# Tuning a nanobody against a bacterial histidine kinase

The target is a histidine kinase from Hyphomicrobiales, possibly just one domain of the full protein.

Target sequence: MVAGVSFEAPDLARKVEAMSEAEIDTLPFGVIRLDQNFIIQFYSATESRLSGYGRPIGENFFEISESPQKRALETKICAGLEEGKVDLDIGWRGGKGANLREVRIRVQSAKDGGVWMFFERDEPR

Starting nanobody: QVQLQESGGGLVQAGGSLRLSCAASGTLSSINYVGWYRQAPGKQREWVAGIQKSGKASYADFVKGRFTISRDNAKNTVFLQMNSLKPEDTAVYYCNRPGGPLGGPDNPWGKGTQVTVSS

A model of the two together, with the target as the first chain:
């Protein structure tokens, strides 16, 4: 049983900030840390496995994405950062045709600036 | 719809080199990211290297400068040059266009290309 952290926790960012990177890597959902310029600072093992991007530390999260909707998400996060708080919980449809995936994405302000992103996918049995 | 096909595997002695090819059926220059992955028997598939549309490359820590990923858009091919091969590099190698965190084209895995490094 992974650390007891639920994707549904209202304060996911606070919970992962209290965990080591090794502990975060055990979570069944994806975790990414972005600084205020959206440069990837942390990329969990679960997200690495499920997204296929390895651990692209130092890359700009939005520049490497092929999602046509990425700029809408970027705009929402920027607005939240300007207001001093980001707390998003959105349904996301990525890919097309047979590769279409539904992902639940949560984004919350990090204590030291930027955001934490959390990704819950429907996994095949 | 762009499909990717691996080739270039084989048997090589430790310390040797191989160059893997990932041929695209369409326009490679429109693809933001291509990754190389490998899977040894009984182990999970693991990321080896990736290359962005810009040519910027990234590598897993175990590569330690031994592998070089490159792309040639005119030939619609991504290459993985593997030098100083070790027996622990023995695996089936795959290239793929991954979906990423926000989704995107998430192609099925191909059959891969076997790399076997003898001691």
């Amino acid at each position: 049983m992974v650390a007891g952290v639920s994707f549904e926790a209202p304060d996911l960012a606070r919970k992962v900030e209290a965990m080591s990177e090794a502990e975060i890597d055990t979570l069944p959902f994806g975790v990414i840390r972005l600084d205020q310029n959206f440069i990837i600072q942390f990329y969990s093992a679960t997200e690495s496995r499920l997204s296929g991007y390895g651990r692209p530390i130092g890359e700009n999260f939005f520049e490497i994405s092929e999602s046509p909707q990425k700029r809408a998400l970027e705009t929402k996060i920027c607005a939240g950062l300007e207001e001093g708080k980001v707390d998003l919980d959105i349904g996301w449809r990525g890919g097309k045709g047979a590769n279409l995936r539904e992902v639940r994405i949560r984004v919350q302000s990090a204590k030291d600036g930027g955001v934490w992103m959390f990704f819950e996918r429907d996994e095949p049995r | 719809q762009v499909q990717l096909q691996e080739s270039g595997g084989g048997l090589v002695q430790a310390g040797g080199s191989l160059r893997l090819s990932c041929a695209a059926s369409g326009t490679l220059s429109s693809i933001n990211y291509v990754g190389w992955y490998r899977q040894a028997p009984g182990k999970q598939r693991e990321w080896v290297a990736g290359i962005q549309k810009s040519g910027k490359a990234s590598y897993a820590d175990f590569v330690k400068g031994r592998f070089t990923i490159s792309r040639d858009n005119a030939k619609n091919t991504v290459f993985l040059q593997m030098n100083s091969l070790k027996p622990e590099d023995t695996a089936v190698y795959y290239c793929n266009r991954p979906g990423g965190p926000l989704g995107g084209p998430d192609n099925p895995w191909g059959k891969g290309t076997q790399v076997t490094v003898s001691s």

The site combines a long stretch of loops and short helices, from target S51 to L73, with neighboring strands. It offers hydrophobic side chains such as Y53, F61 and W92, exposed backbone, and the acidic E59 and E66. Numbering is sequential along each chain and follows no antibody scheme.

All structures and effects here are model predictions, untested by experiment. Each trial mutates the incumbent, the best design so far, and is compared with it.

## Trial 1: G103S

Binder G103, in CDR3, grazes target E66, S67, G94 and G95. Serine here is predicted to destabilize the complex severely, and no reliable pose emerges. The loop may need a backbone shape that only glycine adopts easily, or may lack room for a side chain.

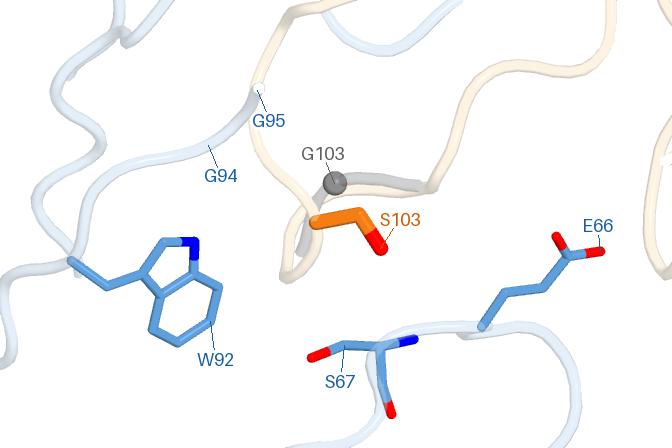
G103S near target E66, S67, W92, G94 and G95, with the old side chain gray, the new one orange and target residues blue. Dashes in these pictures mark polar contacts in a single prediction; the text follows the consensus of the predictions, so the two can differ.

## Trial 2: Q52S/G104N

In CDR2, binder Q52 hydrogen-bonds to target E59 and rests against I64. In CDR3, G104 just brushes target G95. Together, the mutations are predicted to stabilize the complex, and this design becomes the incumbent.

S52 keeps the bond to E59, and binder S54 adds another, while N104 lightly touches target G94, G95 and R101. The shorter serine may let CDR2 settle around the glutamate, though neither mutation can be credited alone.

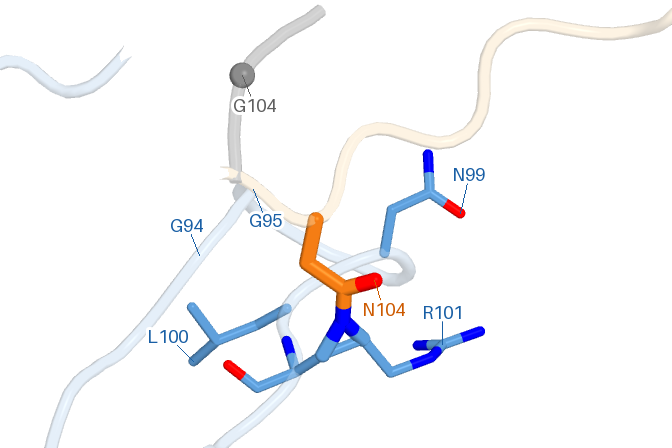
G104N near target G94, G95, N99 and R101, with the old binder laid onto the new pose.

## Trial 3: S52Q/N104D

This pair restores glutamine where binder S52 bonds to target E59, and puts an acid where N104 skims target G94, G95 and R101. The complex is predicted to be destabilized.

Q52 touches E59 without a hydrogen bond. D104 bonds to target Y53, S65 and the backbone of E66 and S67. The lost bond, or a negative charge beside E66, may outweigh these gains.

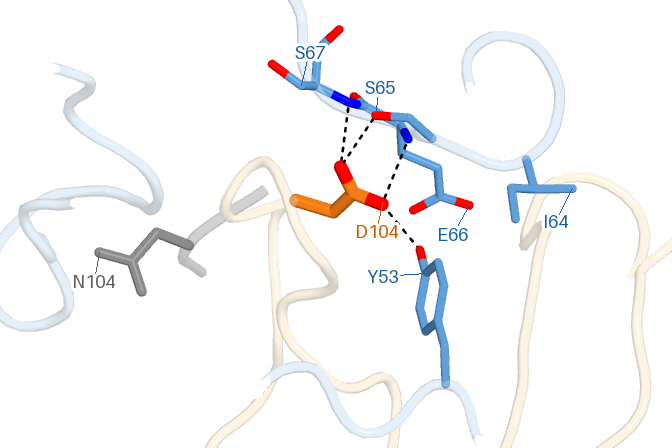
N104D near target Y53, S65, E66 and S67, with the old binder laid onto the new pose.

## Trial 4: P98Y/D106P

Both positions are in CDR3, where P98 lies against target G52 and Y53, and D106 against target N99. The prediction is strong destabilization, with no dependable pose. Removing one proline and adding another could reshape the loop, and tyrosine may be too large for this spot.

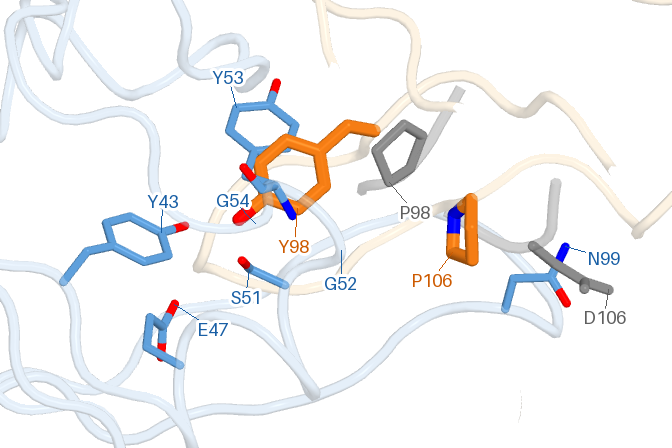
P98Y/D106P laid onto the earlier pose, near target S51, G52, Y53 and N99.

## Trial 5: P101M

Binder P101, at the CDR3 tip, nestles among target I32, Y53, F61 and F119, and its backbone bonds to R121. Methionine leaves predicted stability about the same, so the incumbent stays.

M101 keeps Y53 and F61 and reaches target Y43, I64 and S65, while binder L102 picks up F119. One set of largely nonpolar contacts seems to substitute for another.

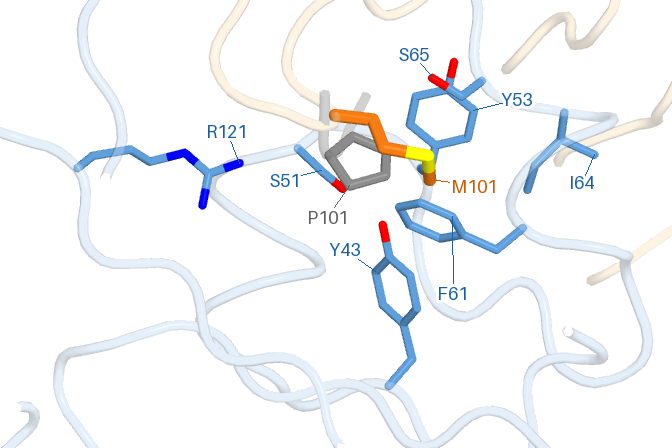
P101M among target Y43, Y53, F61, I64 and S65.

## Trial 6: P101A/L102K

Next to P101 and its hydrophobic cluster, binder L102 contacts target F61, S65, K70, L73 and W92. Replacing both is predicted to destabilize the complex.

The pose shifts, leaving A101 barely in reach of target R49 and K102 brushing the target's C-terminal tail. Alanine probably fills too little space, and lysine's charge is a poor match for a greasy pocket.

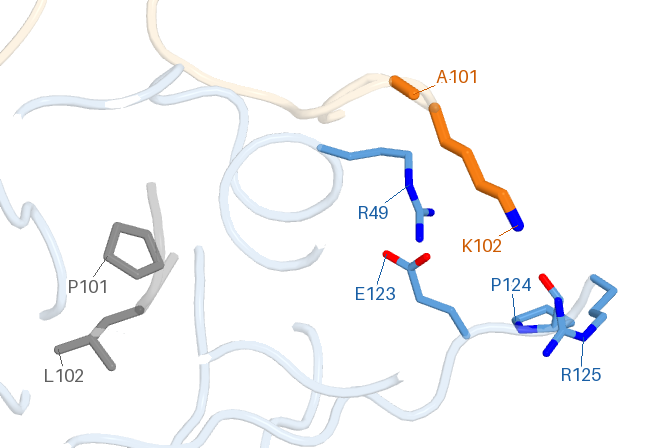
P101A/L102K near target R49, E123, P124 and R125, with the old binder laid onto the new pose.

## Trial 7: S52D/K56S

Both CDR2 residues meet target E59, S52 through a hydrogen bond and K56 by lying against it. A large destabilization is predicted.

D52 puts a negative charge beside E59, S56 makes no lasting contact, and binder S54 loses its bond to the glutamate. Repulsion is the likely cause, perhaps worsened by removing the lysine's positive charge.

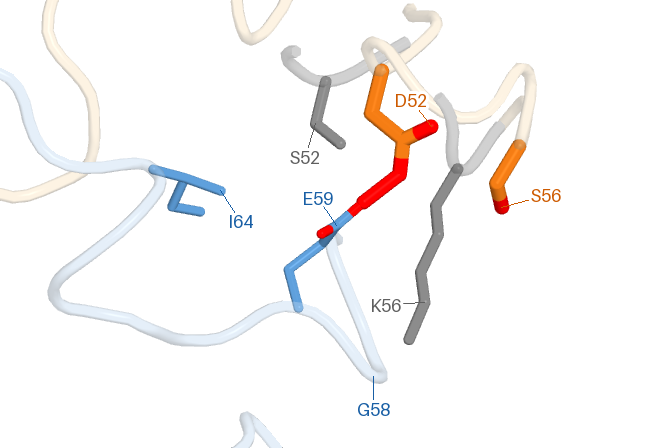
S52D/K56S near target G58, E59 and I64.

## Trial 8: P98D

Here binder P98, which covers target G52 and Y53, changes alone. Aspartate is predicted to destabilize the complex greatly, and no trustworthy pose is found. As with trial 4, the loop may depend on proline's compact, rigid ring. Burying a charge would add a further cost.

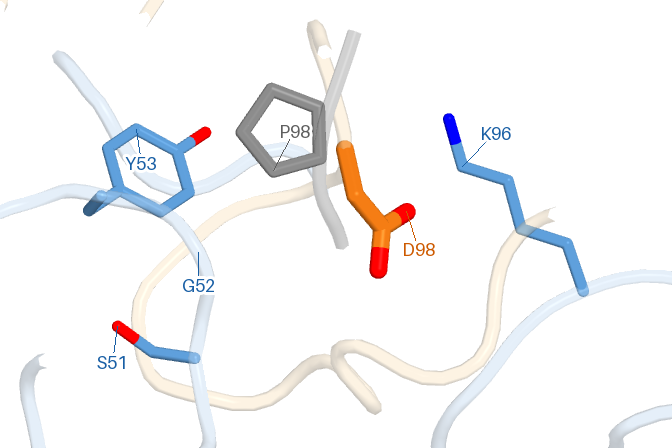
P98D near target S51, G52, Y53 and K96.

## Trial 9: G100S

Binder G100 forms a backbone-to-backbone hydrogen bond with target S51. Adding a serine side chain is predicted to be strongly destabilizing.

That bond disappears, and S100 only grazes target Y53. Binder P101 also loses target F119, and L102 loses K70. Glycine probably permits a close approach that seats the whole loop tip.

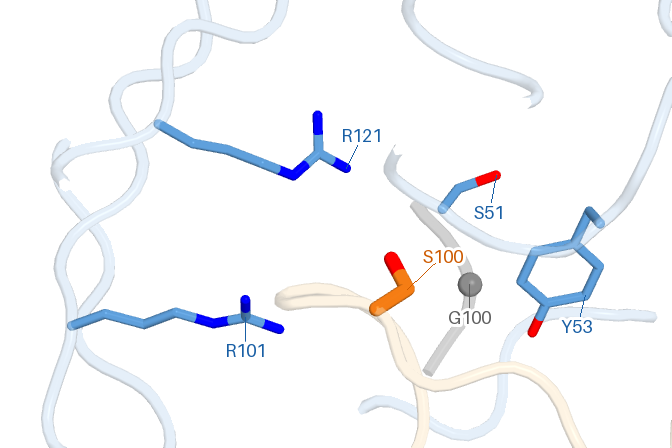
G100S near target S51, Y53, R101 and R121.

## Trial 10: N32W

In CDR1, N32 touches target I64 and E66, bonds to the backbone of S65, and uses its own backbone to bond to E66. Tryptophan is predicted to destabilize the complex.

W32 lies against target E63 and I64 and keeps the E66 bond, but the S65 bond is gone. Extra bulk apparently cannot replace a small amide matched to exposed backbone.

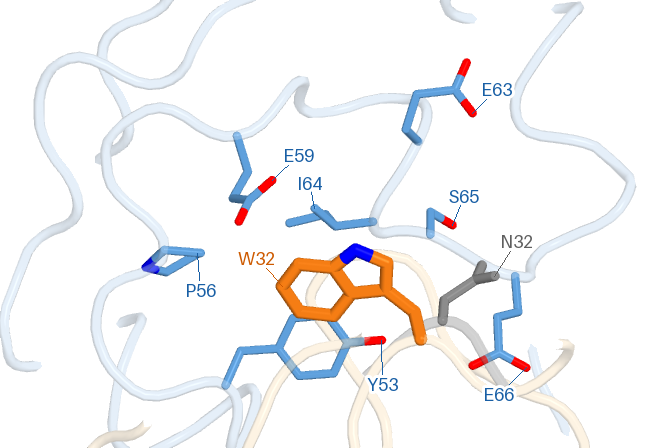
N32W near target E63, I64, S65 and E66.

## Trial 11: K56L/P98Y

Binder K56 leans on target E59, and P98 on target G52 and Y53. This combination is predicted to destabilize the complex sharply and yields no credible pose. Every replacement of P98 so far has ended this way, so P98Y is the likelier cause and leucine's effect remains unknown.

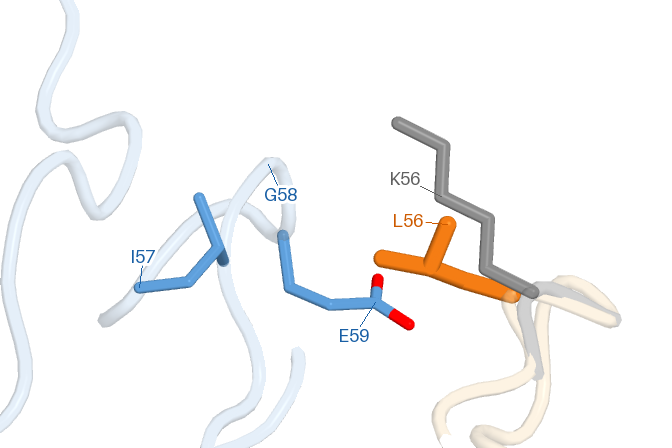
K56L laid onto the earlier pose, near target I57, G58 and E59.

## Trial 12: S58N

Binder S58, in CDR2, makes only glancing contact with target R55. Asparagine is predicted to stabilize the complex, and it joins S52 and N104 in the new incumbent.

N58 sits against target R55 and P56, probably because the longer side chain spans a gap that serine leaves. The gain comes despite losing the bond from binder S54 to target E59.

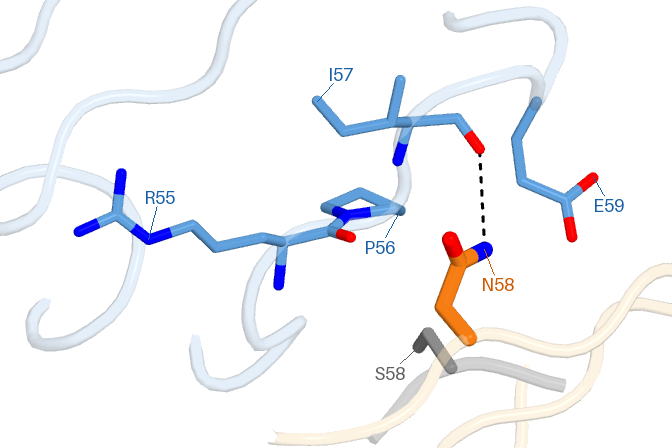
S58N near target R55, P56, I57 and E59.

## Trial 13: K56S/P101F

In this incumbent, K56 touches target G58 and E59, while P101 contacts target I32, S51, Y53, F61 and F119. Predicted stability hardly changes, and the mutations are not kept.

S56 hydrogen-bonds to E59. The pose shifts, and F101 enters the pocket of target F61, K70, L73 and W92 that binder L102 had occupied. L102 loses its F61 and W92 contacts, and binder G100 its bond to S51, so gains and losses may cancel. The tolerance of K56S here also points toward D52 as the problem in trial 7.

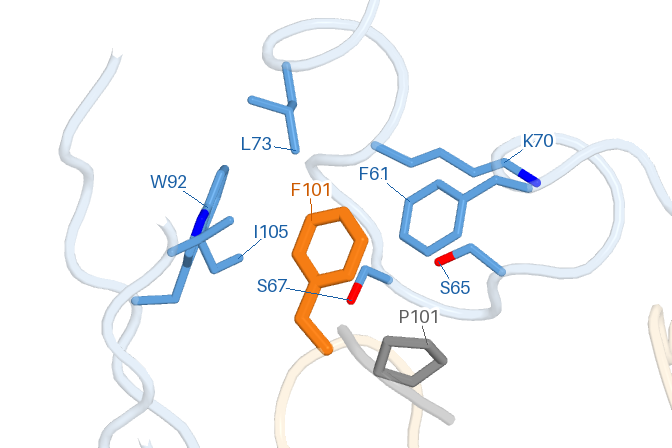
P101F among target F61, S67, K70, L73, W92 and I105.

## Trial 14: S30D/N58D

CDR1 residue S30 skims target E66, and binder N58 rests on target R55 and P56. Making both acidic is predicted to destabilize the complex.

D30 has no persistent contact. D58 bonds to the backbone of R55 but forms no salt bridge and gives up asparagine's packing. Binder Y33 switches its bond from the backbone of target Y53 to that of G54. Either the lost packing or added charge near the target's glutamates could be responsible.

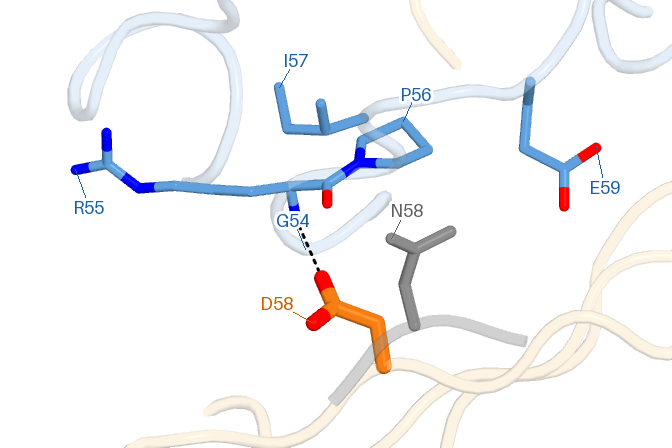
N58D near target G54, R55, P56 and E59.

## Trial 15: L102W

Binder L102 fits among target F61, K70, L73 and W92, and its backbone bonds to W92. With tryptophan, the prediction is a destabilized complex.

The pose shifts as W102 meets target F61, I105 and F119 and makes new bonds through its backbone. Binder G100 loses its bond to target S51, and P101 loses I32 and Y53. The large ring seems to fit only by displacing its neighbors.

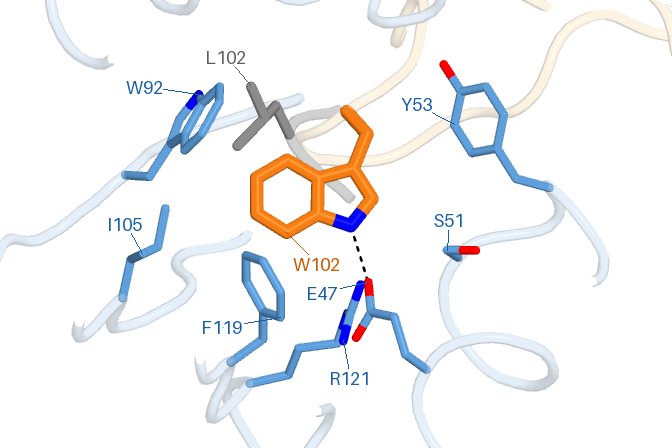
L102W near target Y53, W92, I105 and F119.

## Trial 16: S30G/I31R

Both CDR1 residues sit at the edge of contact with target E66. The pair is predicted to destabilize the complex substantially.

G30 makes no steady contact, and R31 only grazes E66. Meanwhile binder R97 loses its salt bridge to E66, and N58 loses target R55 and P56. A rearranged CDR1 might disturb the fit, but the local contacts do not explain these wider losses.

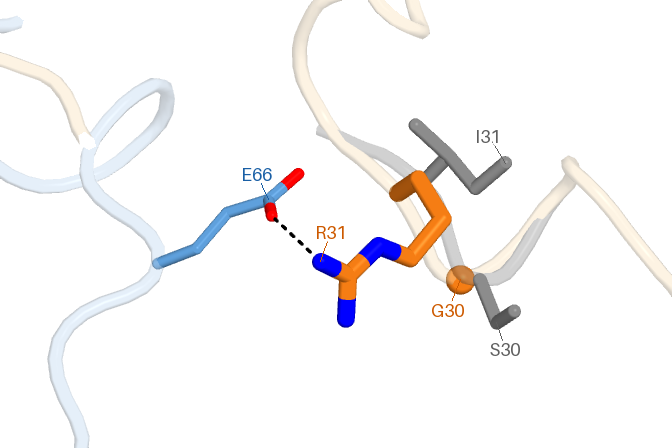
S30G/I31R beside target E66.

## The final design

The best design carries Q52S/S58N/G104N, from trials 2 and 12. Together they are predicted to stabilize the complex greatly relative to the start, and the modelled interface is confident. In this structure, N104 hydrogen-bonds to target Y53 and the backbone of E66.

Final nanobody: QVQLQESGGGLVQAGGSLRLSCAASGTLSSINYVGWYRQAPGKQREWVAGISKSGKANYADFVKGRFTISRDNAKNTVFLQMNSLKPEDTAVYYCNRPGGPLGNPDNPWGKGTQVTVSS

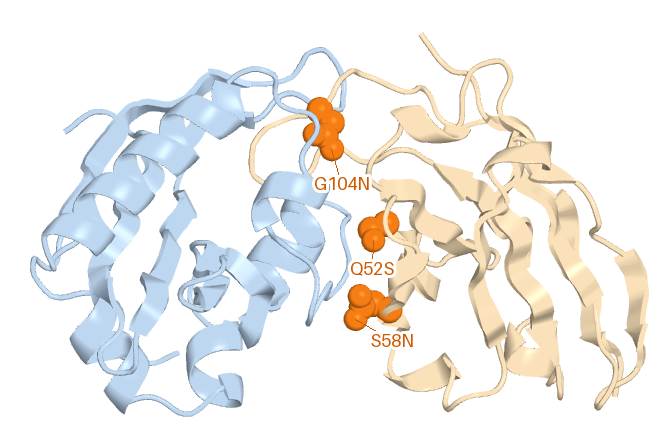
The final complex, with the target pale blue, the binder pale orange and side chains that differ from the start as orange spheres.

## What this target wants

The predictions favor a hydrophobic CDR3 tip against target Y53, F61, L73, W92 and F119. Binder position 101 accepts proline or methionine, and phenylalanine alongside K56S, while 102 does best as leucine. Binder P98, G100 and G103 appear to shape that tip and are best kept.

Around it, the predictions favor small, neutral polar side chains on the binder: N32 for the backbone of target S65, S52 for E59, N58 for R55 and P56, and N104 near Y53 and E66. Binder R97 supplies the salt bridge to E66, while Y33, Y37 and W47 hold the stretch from target G52 to G54, although these four were never varied.

The changes to avoid are tryptophan at binder 32 or 102, stripping the loop tip of its hydrophobic side chains, and new acids, especially beside target E59. Every design that added an aspartate is predicted to be less stable, though most carried a second mutation as well.